# Recognizing a DUF4268 domain-containing protein

The target, a DUF4268 domain-containing protein from Erysipelotrichaceae, presents nonpolar side chains beside acidic groups and a polar loop. A binder, here a helical minibinder of 63 residues, must cover this mixed surface while paying for the water it strips from polar atoms. All structures and binding changes described here are computed by a model, not measured.

Target sequence: MIRKLSANMFWTCIDDMDNDSMHGTLYSTADEEDIVFHDFNQMVLKADAFMDKIAFPQAFQNKRSFVEEEHQIYNAQIHTNEKRKHDEIIQHHGKLFTGIIMVDTRQYSNWQGCVMNEQFEMLYEFHDVIELMKQLLNIMQKKES

Starting binder: SRLEELERQLSEFANSPIDRQIASVQVDLFRRRLRYRGGDDEDEEEEDYEYFLESFRRWKRNQ

Predicted starting complex, target first:
Amino acid sequence: MIRKLSANMFWTCIDDMDNDSMHGTLYSTADEEDIVFHDFNQMVLKADAFMDKIAFPQAFQNKRSFVEEEHQIYNAQIHTNEKRKHDEIIQHHGKLFTGIIMVDTRQYSNWQGCVMNEQFEMLYEFHDVIELMKQLLNIMQKKES
Amino acid sequence: SRLEELERQLSEFANSPIDRQIASVQVDLFRRRLRYRGGDDEDEEEEDYEYFLESFRRWKRNQ
Repeated sequence: MIRKLSANMFWTCIDDMDNDSMHGTLYSTADEEDIVFHDFNQMVLKADAFMDKIAFPQAFQNKRSFVEEEHQIYNAQIHTNEKRKHDEIIQHHGKLFTGIIMVDTRQYSNWQGCVMNEQFEMLYEFHDVIELMKQLLNIMQKKES
Repeated sequence: SRLEELERQLSEFANSPIDRQIASVQVDLFRRRLRYRGGDDEDEEEEDYEYFLESFRRWKRNQ
């Protein structure tokens, strides 16, 4: 209702997972096309390439940015214009997981952010893609009939 | 290079399918960043490498 997907949030639908695969789709309001993946590596690498394309969040943050705020705001507005509507994207659901991966920063050749549920409530914070993978596995492996 | 060293160290520790996926994704991210740098940032490469090793050690401790 009040919360809307921003360009650094991926609506994440995971349909199937086993030892070597993780099938699903990432959706972004800043992207005309779905990001389809068949394992965790593809998910991360394709999403990382997309964030490079829109230049948001930056892959490096120098500790002393002189014009960082102005350039980041301008780039975010130009490259993060809504290409698809929030209401369209959130109708997608995964068989094993539906939620949001938010990437706050991409420092140290890595990602920092959080995993949220469909209500935009934080489930986990992650400081690297290692933690992200662990959190997704925990979420999806908790079911036993 | 740090990438080659990273690959070598991860092969020692990657004893399960999950460990191998973790090693692979981090190596691939590291490789992507090297393309951006154009080979002029050995100090940043070292910082990224140390960040990954700390994260990996933490993950192994918490298994």

## Helix 2 and the target surface beneath it

Engineered into the starting binder, Q26L is predicted to tighten binding. Binder Gln26 hydrogen-bonds to target Asn110 and the backbone of Ser109, whereas leucine rests against target Ile130. Binder Phe52 now meets those two loop residues, although binder Tyr36 loses its hydrogen bond to target Asp52. Nonpolar burial appears to outweigh the lost bonds, and this design becomes the current lead.

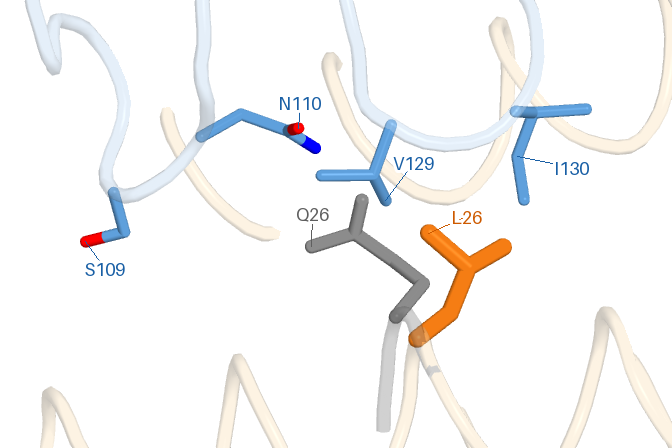
Q26L near target Ser109, Asn110 and Ile130, with the old side chain gray, the new one orange and target residues blue. These views use one predicted model apiece and draw its polar contacts as dashes; the description keeps to bonds found in a majority of the models.

Y36F probably leaves the binder holding less tightly, according to the model. Binder Tyr36 only grazes target Asp52, and phenylalanine lies against target Phe60 instead. A polar tip may suit this acidic neighborhood better than a bare ring. The lead is unchanged.

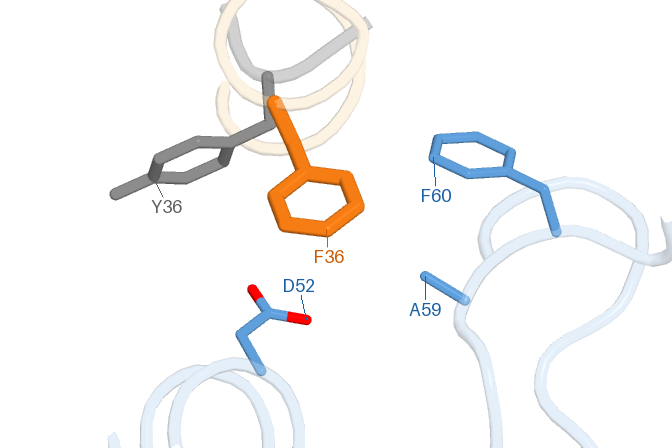
Y36F with target Asp52, Ala59 and Phe60.

For predicted binding, R33T is very harmful and is set aside. Binder Arg33 forms a salt bridge with target Asp48, despite lying near target Arg106. Threonine touches target Phe60 and hydrogen-bonds to target Ser109, but the bridge disappears, along with some packing by helix 3 on target Tyr108. The short, neutral side chain seems a poor exchange for the charge pair.

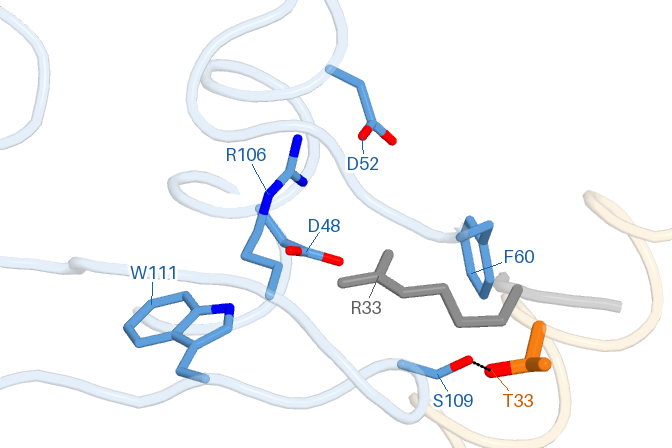
R33T with target Asp48, Phe60, Arg106 and Ser109.

The complex bearing L29Y is expected to be far looser than that of the current lead. Binder Leu29 nestles among target Val44, Asp48, Asn110 and Val129. The model cannot place the tyrosine variant reliably, so crowding by the larger ring is only a plausible guess. Leucine stays.

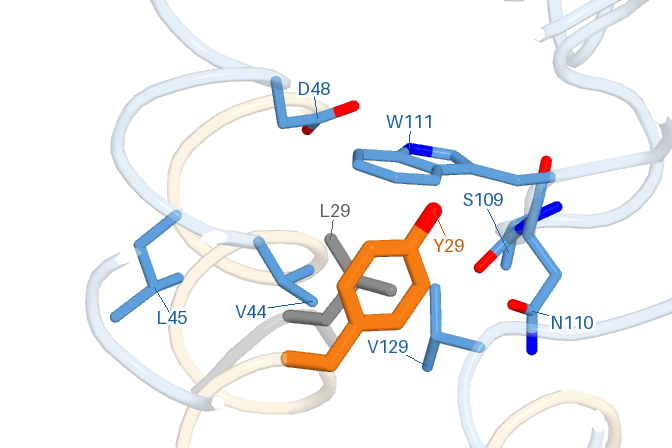
L29Y with target Val44, Asp48, Asn110 and Val129.

## The target loop around Ser109 and neighboring sites

Under D48Y, the computed affinity moves downward. The binder's own Asp48, in helix 3, lies against target Tyr108 and hydrogen-bonds to target Ser109. Tyrosine merely touches that serine, and binder Tyr51 also loses hydrogen bonds. A compact acceptor probably fits this loop better, and aspartate is retained.

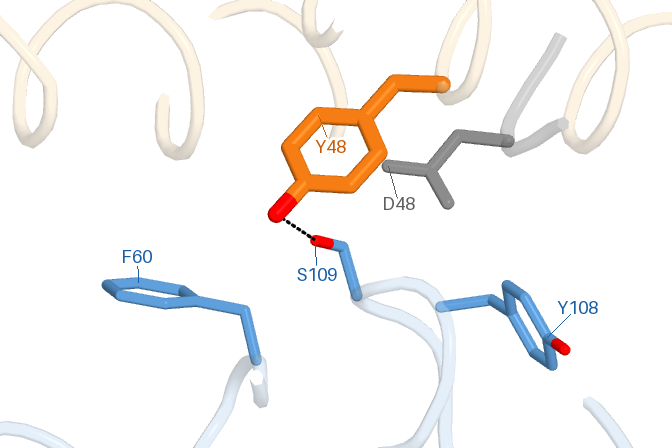
Binder D48Y with target Phe60, Tyr108 and Ser109.

When S24Q and Y51F come together, predicted binding gets better, giving a new lead. Binder Ser24 hydrogen-bonds to target Asn41, which glutamine only brushes. Binder Phe51 gives up the tyrosine's bonds to target Gln112 and the His127 backbone, but still covers target Tyr108 and Asn110 and adds Asp128. The lost bonds appear dispensable, though neither substitution can be credited alone.

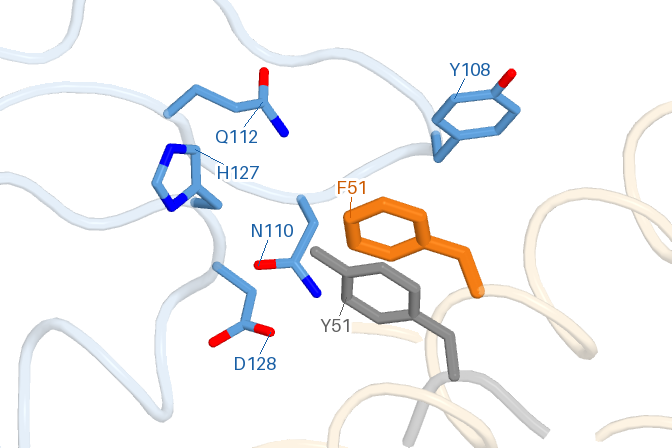
Y51F with target Tyr108, Asn110, Gln112, His127 and Asp128.

Introduced into the current lead, Y36Q and F52Q tighten modelled binding, and both are carried forward. Binder Gln36 hydrogen-bonds to target Asp52, which tyrosine simply touches. Binder Gln52 adds hydrogen bonds to target Asn110 and the Ser109 backbone, where phenylalanine offers only packing. These are the partners that Q26L relinquished. Better polar pairing may offset losses elsewhere, including a salt bridge from binder Arg33 to target Asp52, but each substitution's share is unknown.

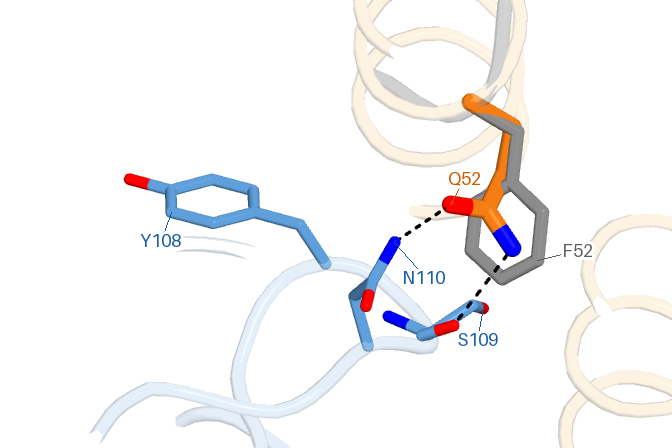
F52Q with target Tyr108, Ser109 and Asn110.

F30K with F51H is predicted to leave the binder gripping far less tightly. Binder Lys30 hydrogen-bonds to target Ser109, which phenylalanine hardly reaches. However, binder His51 keeps only target Tyr108, losing Asn110 and Asp128, and binder Gln52 loses its bond to target Asn110. Either substitution could unsettle the fit around the loop, and neither is kept.

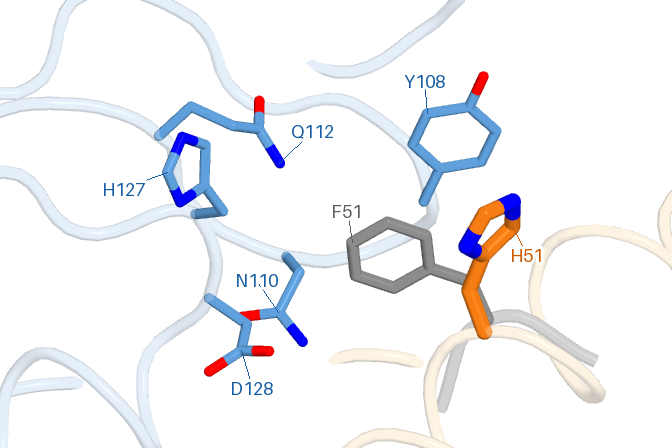
F51H with target Tyr108, Asn110 and Asp128.

## Around target Asn41, Asp128 and Ile130

For computed binding, V25H is detrimental. Binder Val25 sits against target Asn41, Val44 and Val129. Histidine hydrogen-bonds to that asparagine and reaches target Phe40 and Ile130, but leaves both valines. A small nonpolar side chain seems worth more here than the added bond, so the lead stands.

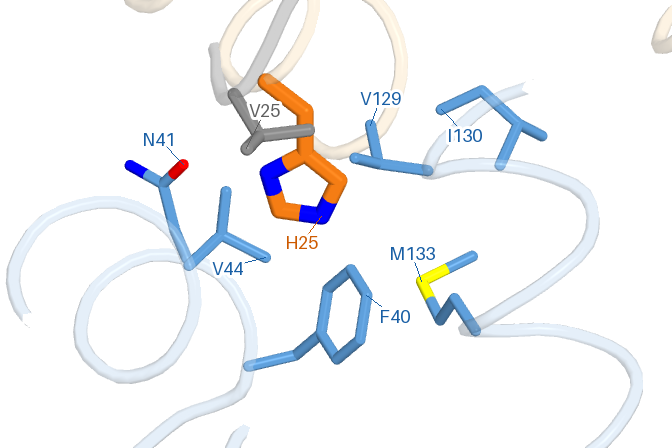
V25H with target Phe40, Asn41, Val44, Val129 and Ile130.

The modelled complex bearing Q36H and F51M is likely looser than the current lead's, and the pair is dropped. Binder His36 preserves the glutamine's hydrogen bond to target Asp52, while binder Met51 retains target Tyr108 but loses Asn110 and Asp128. Histidine at position 51 sheds the same contacts, which suggests that a broad phenyl ring matters, although neither design isolates it.

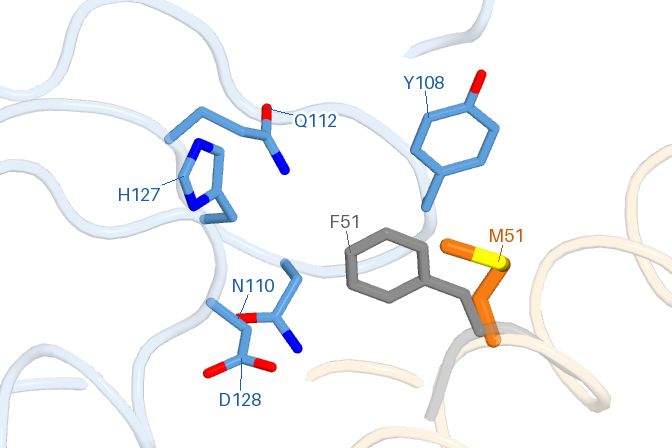
F51M with target Tyr108, Asn110 and Asp128.

Under S55T, predicted affinity moves upward. Binder Ser55 touches and hydrogen-bonds to target Asp128. Threonine keeps the contact without the bond and also reaches target Ile130. Its extra methyl group plausibly extends the nonpolar cover over that isoleucine, and this design takes the lead.

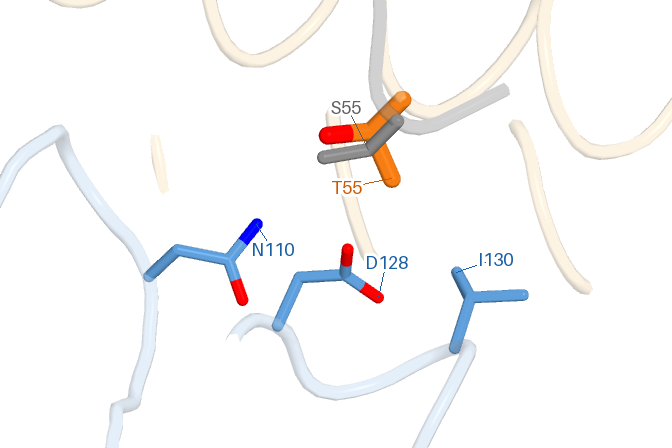
S55T with target Asn110, Asp128 and Ile130.

With L26H, modelled binding gets much worse, so leucine remains. Both side chains contact target Ile130, but binder Gln21 loses a backbone hydrogen bond with target Asn41, and binder Trp59 parts from target Met133. A polar ring is probably costly to bury against isoleucine and may also shift the helices.

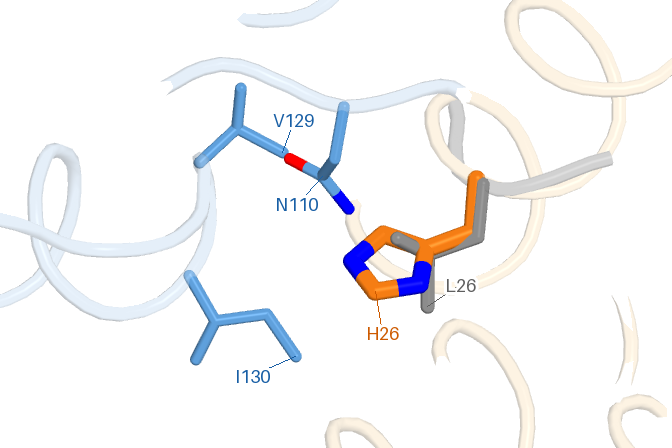
L26H with target Asn110, Val129 and Ile130.

## The periphery and the target's acidic groups

Built into the current lead, Q9I and D28Q roughly preserve predicted binding and are not adopted. Binder position 9, in helix 1, makes no lasting target contact with either side chain. At binder position 28, aspartate and glutamine both lean on target Leu45, suggesting that the charge matters little there.

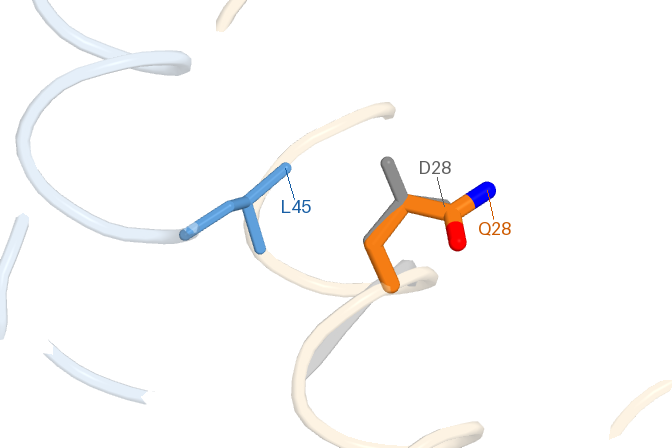
D28Q with target Leu45.

P17K with D40G is expected to leave the binder holding about as tightly, and the lead stays. Unlike proline, binder Lys17 reaches target Asp20 and forms a salt bridge, while binder loop position 40 has no steady partner before or after. The new bridge brings no evident gain, perhaps because water competes well for peripheral charges.

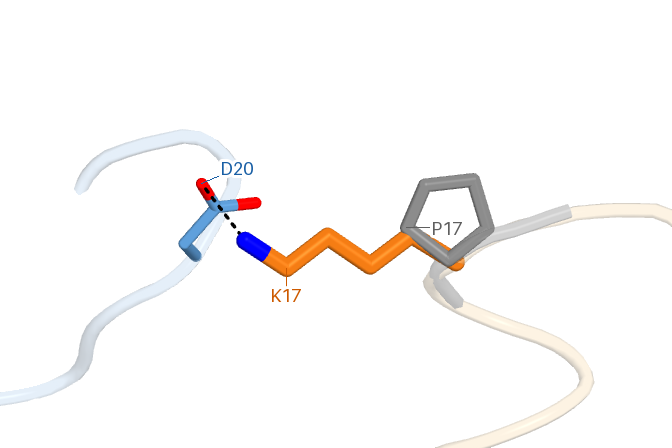
P17K with target Asp20.

For computed binding, D43E is essentially inconsequential and is not retained. Neither acid at this helix 3 position of the binder engages the target consistently, so the extra methylene presumably has little to act on.

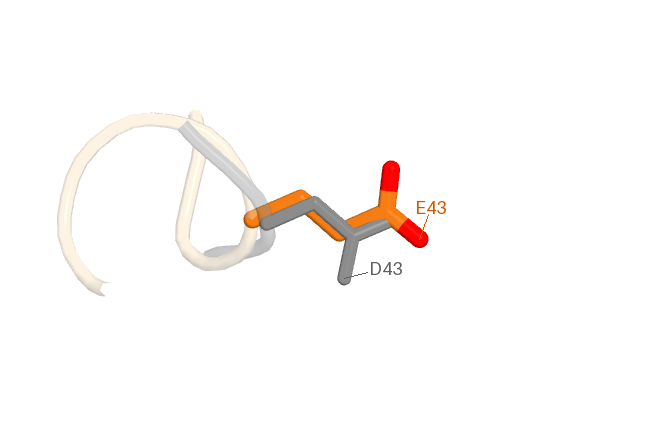
D43E, with no target residue near enough to be drawn.

The complex bearing R33E is predicted to be looser than the current lead's. Binder Arg33 pairs with target Asp48 and touches target Ala59 and Ser109, whereas glutamate keeps only the serine contact. Binder Asp48 also loses its bond to that serine's backbone. As with threonine, removing a positive charge near target Arg106 apparently cannot repay the lost salt bridge. Arginine stays.

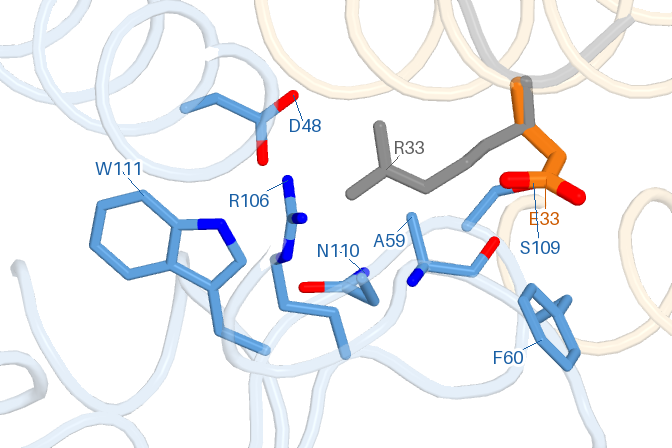
R33E with target Asp48, Ala59, Arg106 and Ser109.

## The assembled interface

The best design overall carries S24Q, Q26L, Y36Q, Y51F, F52Q and S55T. It is predicted to bind far better than the starting binder, through a confidently modelled interface.

Final binder: SRLEELERQLSEFANSPIDRQIAQVLVDLFRRRLRQRGGDDEDEEEEDYEFQLETFRRWKRNQ

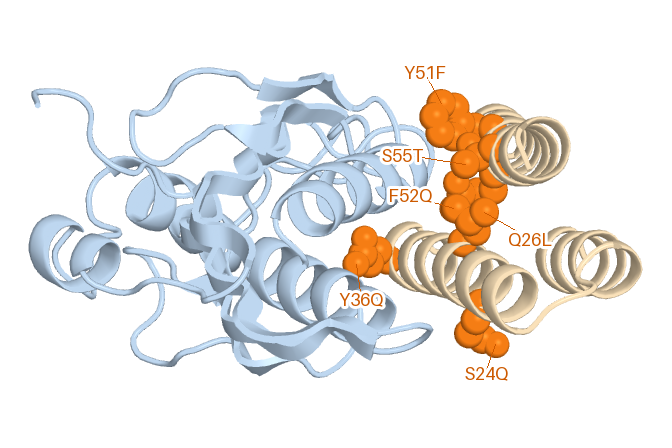
The whole final complex, with the target pale blue, the binder pale orange and side chains that differ from the start as orange spheres.

The predictions favor a nonpolar center, with binder Val25, Leu26 and Leu29 on helix 2 covering target Val44, Val129 and Ile130. Binder Ile22, Thr55 and Trp59 also surround that isoleucine. Toward target Asp48 and Asp52, they favor arginine at binder position 33 and probably a polar group such as glutamine at 36. Binder Arg32, never varied, pairs with both acids.

Along the target loop from Tyr108 to Asn110, the preferred binder residues are Asp48 and, on the evidence of paired substitutions, Phe51 for packing and Gln52 for hydrogen bonding. The peripheral substitutions tried make little computed difference. The predictions argue against histidine at binder positions 25 and 26, bulky tyrosine at 29 and 48, and removal or reversal of the charge at 33.